The binder covered an exposed β-strand on its target, a DUF1330 domain-containing protein from Mesorhizobium, along with part of a neighbouring helix. All structures and binding outcomes described here were predicted computationally, and none was measured.

Target sequence: MHLVQILLPRSDNAGEPFAKEDFDRVKDELANTFKGVTAYFRTPAEGVWREGKESDMDEIVIFEVMTEEVDLPDWRRRRAELERRFRQDEIIIRYLPIALV

Starting minibinder, 92 residues: GKKREPSWFDIEVTVTDPEGAREHVSALFELESVEEVRRMALYLAKRGAASLGVVLDVESLPFDDPDDVYYAMTQELPNGILSVEIRVRLRR

Predicted starting complex, target first:
Amino acid sequence: MHLVQILLPRSDNAGEPFAKEDFDRVKDELANTFKGVTAYFRTPAEGVWREGKESDMDEIVIFEVMTEEVDLPDWRRRRAELERRFRQDEIIIRYLPIALV
Amino acid sequence: GKKREPSWFDIEVTVTDPEGAREHVSALFELESVEEVRRMALYLAKRGAASLGVVLDVESLPFDDPDDVYYAMTQELPNGILSVEIRVRLRR
Repeated sequence: MHLVQILLPRSDNAGEPFAKEDFDRVKDELANTFKGVTAYFRTPAEGVWREGKESDMDEIVIFEVMTEEVDLPDWRRRRAELERRFRQDEIIIRYLPIALV
Repeated sequence: GKKREPSWFDIEVTVTDPEGAREHVSALFELESVEEVRRMALYLAKRGAASLGVVLDVESLPFDDPDDVYYAMTQELPNGILSVEIRVRLRR
């Protein structure tokens, strides 16, 4: 069993937040292949995180899926598609072995 | 637990700490019992709280029908109140 993490930008290169619908589409696409998907969104309260750069979590959305095997060719294709859709030169997709209890 | 036909559930959790920082967790899972839905929703709530540095001290969720749930709870912390909102909806 493996946990696969996809790190996506919260905002485009001009600083404008991507629409919720953009992330909802990613969620639905992953669910079509995997039995479940989780996305984590950090929203700073106005005035609390004004220092900036406190956490990568403020600037990224993390999607997670679990899969028995990691099909690397498929994940490379998915990464390329996400790089195009989110206009990024490089999107991080990483995986690690996990055990379910 | 009562087993049911596998169905897709949208699970949304929002955790807000005493300073107003929020973690929103949005998930979609195929599940086949209300017990599985409760466990998943509780797990996601605990993950959301942990991302804000808080151990959520809740053992179970009290809903019996997972098809359209709104549930809110709070936890007292030394520096104020942690708020948790959970929404579950049957998809399709």

The binder's second strand paired, backbone to backbone, with the target segment from K35 to T43. Its first strand faced target K27, A31 and K35, while its first helix reached target Y40, R42 and E64. Each variant was made from, and compared with, the best design so far, called the incumbent. Mutations always refer to the binder.

The first variant, H24R/A27F, altered the pairing strand, where H24 lay against target F41 and A27 against target T38. It was predicted to weaken binding greatly, and the start remained the incumbent. R24 kept the F41 contacts but came near the like charge of target K20, while F27 only grazed target V37 and T38. Binder E30 also lost its backbone hydrogen bond to target K35. Repulsion, a poorly fitting ring or both may have been responsible.

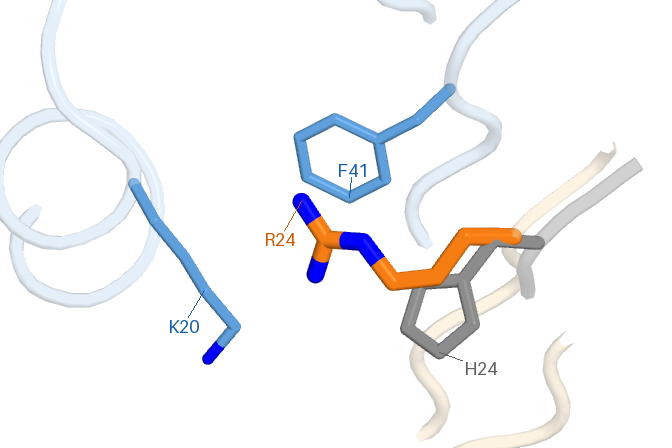
H24R beside target K20 and F41, with the old side chain gray, the new one orange and target residues blue. The close-ups each come from a single predicted structure, whose polar contacts are dashed; only those that persist from model to model count as bonds in the text.

F29Y added a hydroxyl to a ring that rested on target G36, near the end of the pairing strand. This was predicted to strengthen binding, and the variant became the incumbent. Y29 lay against target G36 and V37 and hydrogen-bonded to T38, suggesting that tyrosine supplied a polar anchor without sacrificing the ring's packing.

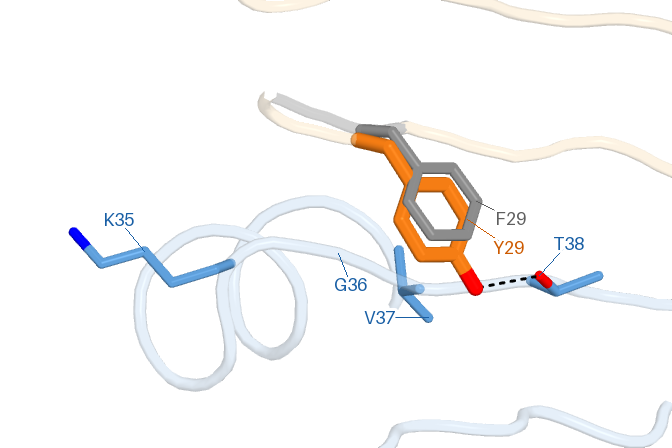
F29Y with target K35, G36, V37 and T38.

H24I/R47W replaced the histidine over target F41 and a helix arginine that packed against and hydrogen-bonded to target Y40 while forming a salt bridge with E64. Predicted binding weakened, and the pair was dropped. I24 retained the F41 contacts, but W47 kept only the packing on Y40. The missing polar interactions were a plausible cause, although the isoleucine may also have contributed.

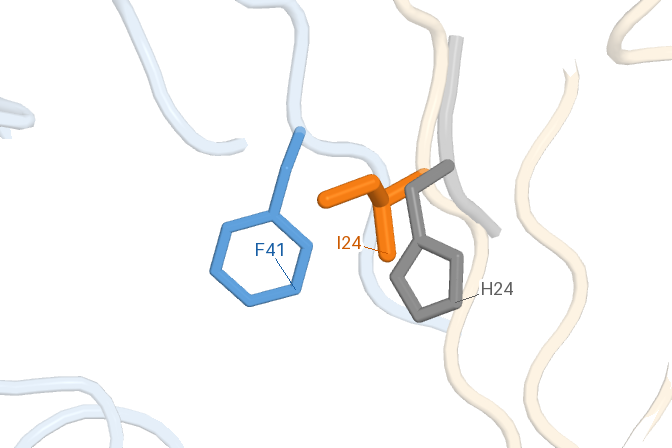
H24I with target F41.

In E19F/A21W, the original loop glutamate had skimmed target A45, E46 and V48, and the strand alanine had rested on A45. The combination was predicted to weaken binding and was set aside. F19 scarcely reached target V48, and W21 lay on target T43 and P44 instead of A45. These contacts did not clearly explain the decline.

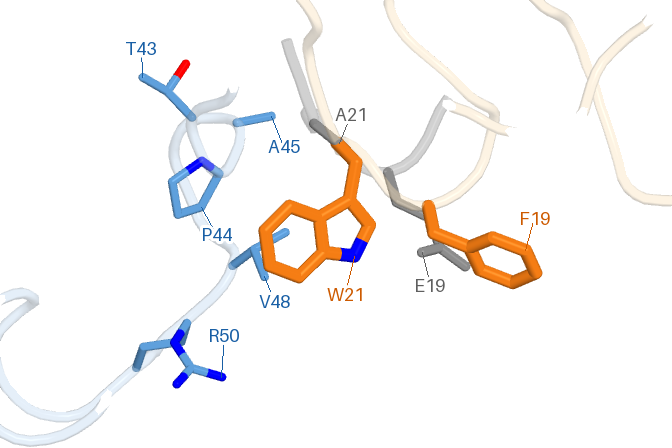
A21W and E19F with target T43, P44, A45, V48 and R50.

E30R reversed the charge of a strand residue that, in the incumbent, held target K35 through a backbone hydrogen bond and a salt bridge. Predicted binding was essentially unchanged, so E30 stayed. Arginine preserved the backbone bond without the salt bridge, which implied that this charge pair added little.

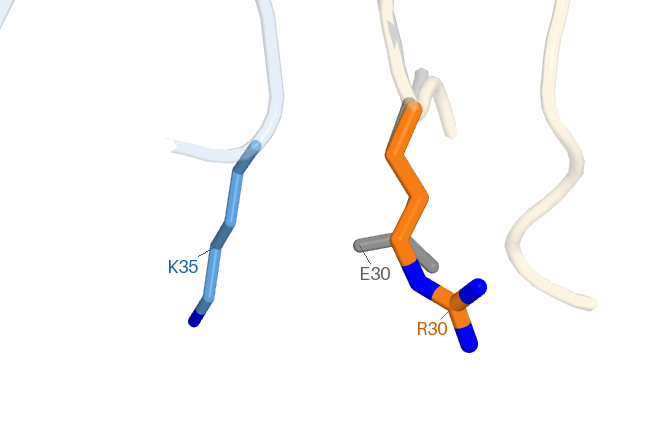
E30R with target K35.

At the beginning of the pairing strand, G20N replaced a glycine in marginal contact with target P44 and A45. It made no appreciable difference to modelled binding and was not retained. The asparagine merely brushed target T43, P44 and A45, apparently too peripheral to matter.

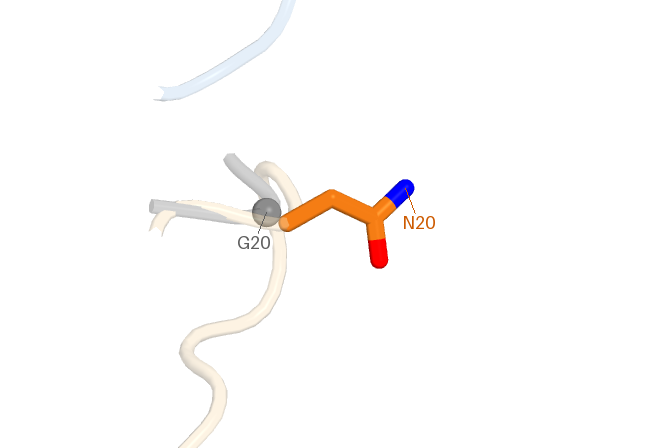
G20N, with no target residue close enough to be drawn.

S26D/Y43R changed a strand serine, hydrogen-bonded to target K27 and to the backbone of A39, and a helix tyrosine with no stable target contact. Together the mutations were predicted to strengthen binding, and both joined Y29 in the incumbent. D26 kept the backbone bond, packed against target K27 and formed a salt bridge with it, while binder E12 lost its own bridge to that lysine. The new charge pair was the likelier explanation, despite the nearby negative charge of target D24. Binder R43 made no lasting contact, but an indirect contribution could not be excluded.

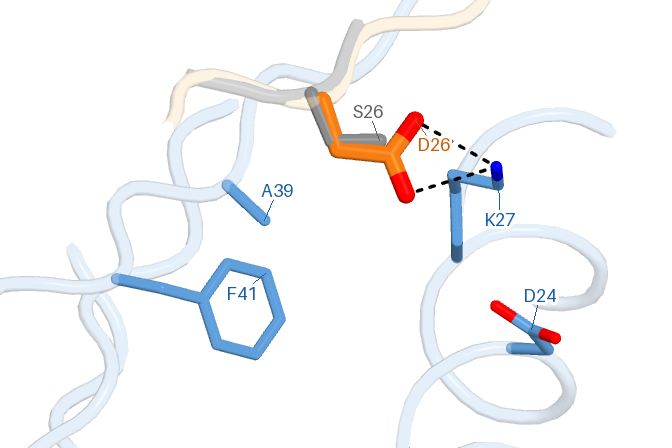
S26D with target D24, K27, A39 and F41.

E19R altered the loop glutamate, which now lightly touched target A45 and E46. Computed binding stayed about level, and the incumbent stood. R19 only grazed A45, consistent with a position where charge had little influence.

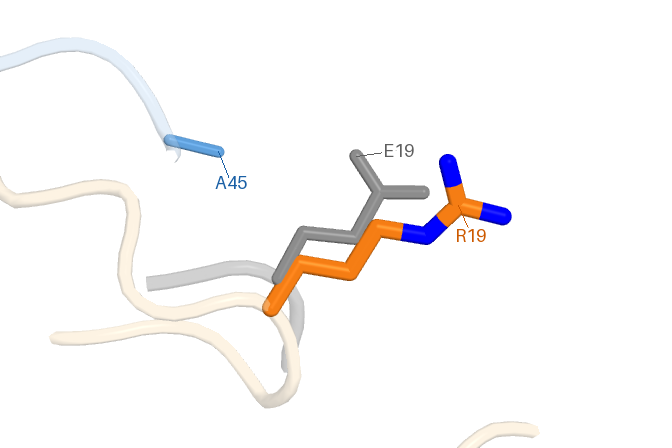
E19R with target A45.

Y29T removed the ring that lay on target G36 and V37 and hydrogen-bonded through its hydroxyl to T38. The mutation was predicted to weaken binding, so tyrosine was kept. Threonine found a hydrogen bond to the backbone of target K35 but gave up the earlier contacts. A hydroxyl on a short side chain seemed no substitute for tyrosine's reach and flat surface.

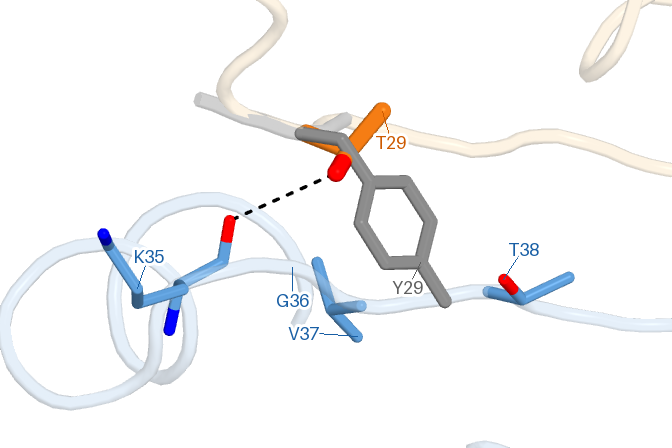
Y29T with target K35, G36, V37 and T38.

L28Q put an amide in place of a leucine that sat against K27 and A31 of the target helix and paired with the backbone of target V37. Predicted binding weakened sharply, and leucine stayed. Q28 made the same contacts, yet the salt bridges from binder D10 to target K27 and from binder R91 to target D28 disappeared. A polar group between strand and helix probably paid a cost for shedding water and may have unsettled its neighbours.

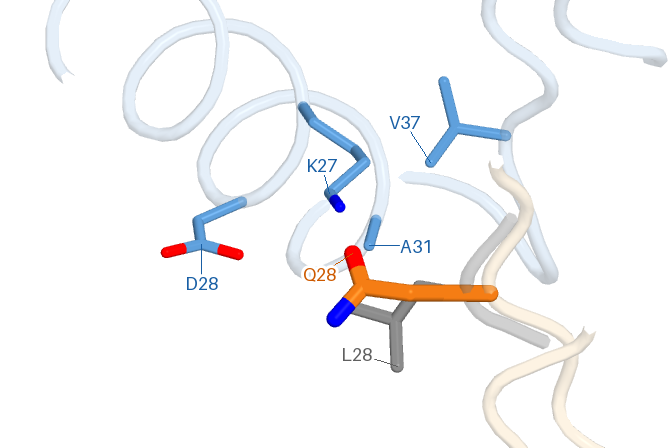
L28Q with target K27, D28, A31 and V37.

R22Y/V25R changed an arginine paired with the backbone of target T43 and a valine lying against target Y40. This variant was predicted to weaken binding severely and was discarded. Y22 kept the backbone bond and added packing on T43, and R25 still touched Y40, but binder R47 lost its salt bridge to target E64. Another arginine near Y40 may have crowded or repelled R47, though the effects of the two mutations were not separated.

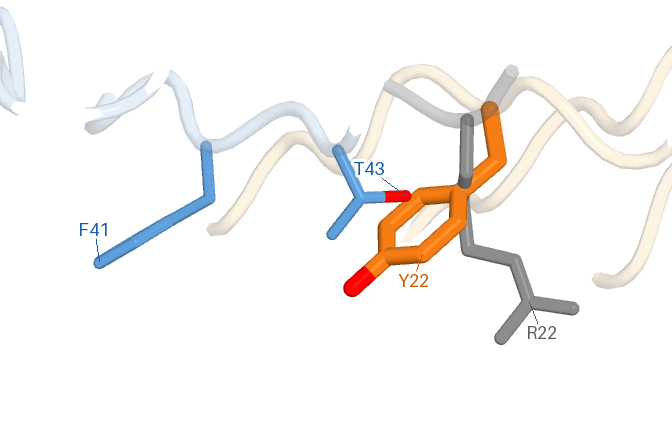
R22Y with target F41 and T43.

H24Y enlarged the ring of the strand residue that packed against target F41 and bonded to its backbone. The prediction showed no real change in binding, and histidine remained. Y24 preserved both interactions and also reached target K20, suggesting that either flat ring could serve here.

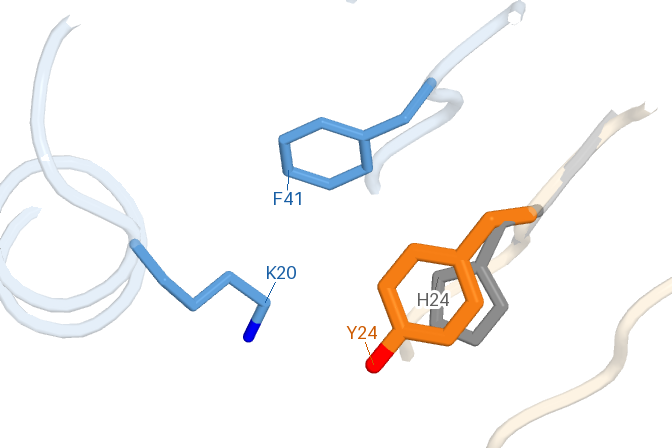
H24Y with target K20 and F41.

E23L/E30L replaced glutamates toward opposite ends of the pairing strand, the first touching target Y40 and the second bonded to the backbone of target K35. The pair was predicted to strengthen binding and was carried forward. L23 lay against target R42, L30 added packing on K35 while keeping its backbone bond, and binder W8 gained contact with target N32. The leucines plausibly covered the hydrocarbon stems of arginine and lysine, but neither could be credited alone.

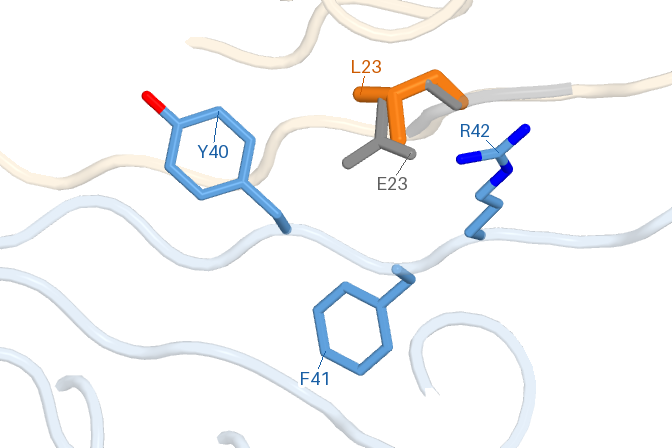
E23L with target Y40, F41 and R42.

R39E reversed a charge on the binder's helix at a position with no persistent target contact. Modelled binding hardly moved, and the mutation was not adopted. E39 likewise stayed clear of the target, which probably accounted for the indifference.

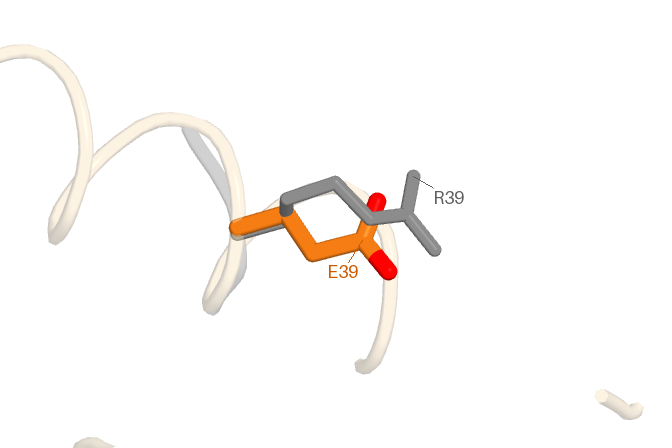
R39E, with no target residue near enough to be shown.

H24D/A27T changed the residues lying on target F41 and T38, respectively. It was predicted to weaken binding, leaving the incumbent in place. The new aspartate kept the F41 contacts, but the threonine only skimmed target V37 and T38, and binder W8, L30 and L44 lost packing on target N32, K35 and T38. A branched residue may have fitted poorly in alanine's place, or a carboxylate may have been a poor partner for the phenyl ring.

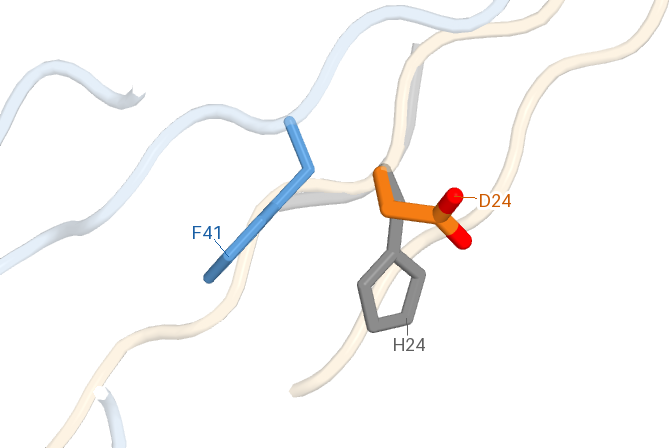
H24D with target F41.

R22M removed the charge from the strand residue paired with the backbone of target T43. Predicted binding was much the same, and arginine was retained. Methionine made the same hydrogen bond, as expected of an interaction that did not involve the side chain.

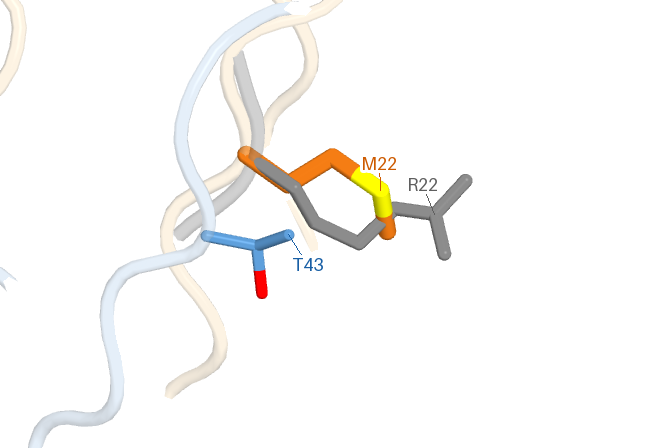
R22M with target T43.

The best design overall carried E23L/S26D/F29Y/E30L/Y43R. Together these mutations were predicted to strengthen binding greatly relative to the start, and the interface was modelled with confidence.

Final sequence: GKKREPSWFDIEVTVTDPEGARLHVDALYLLESVEEVRRMALRLAKRGAASLGVVLDVESLPFDDPDDVYYAMTQELPNGILSVEIRVRLRR

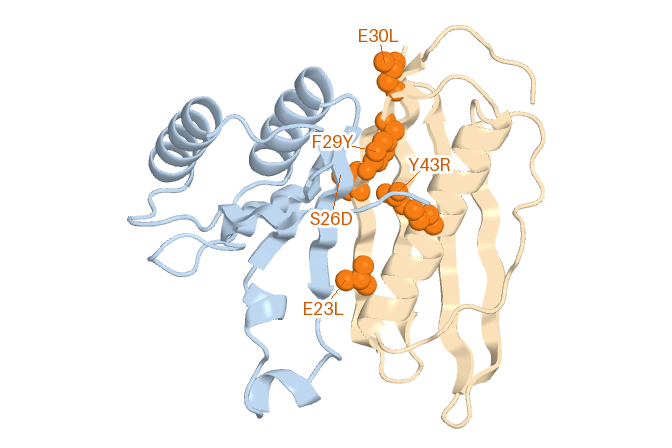
The final complex, with the target pale blue, the binder pale orange and side chains that differ from the start shown as orange spheres.

Against this target, the predictions favored a binder strand paired through residues 22, 24, 26, 28 and 30 with target T43, F41, A39, V37 and K35. The clearest side-chain preferences, each supported by single mutations, were a hydrophobic leucine at binder position 28 against the target helix and a tyrosine at 29 reaching target T38. Paired mutations gave more tentative support to aspartate at 26 beside target K27 and leucines at 23 and 30 against target R42 and K35. They also suggested keeping a flat ring at 24, valine at 25, a small alanine at 27 and an arginine at 47 to engage target Y40 and E64.

The predictions argued against a polar residue such as glutamine at binder position 28 and a short side chain at 29. Less certainly, they disfavored charge at 24 or 25, added bulk at 27, tryptophan at 47 and large aromatics at 19 and 21 together. Single substitutions at binder positions 19, 20, 22 and 39 offered no predicted gain.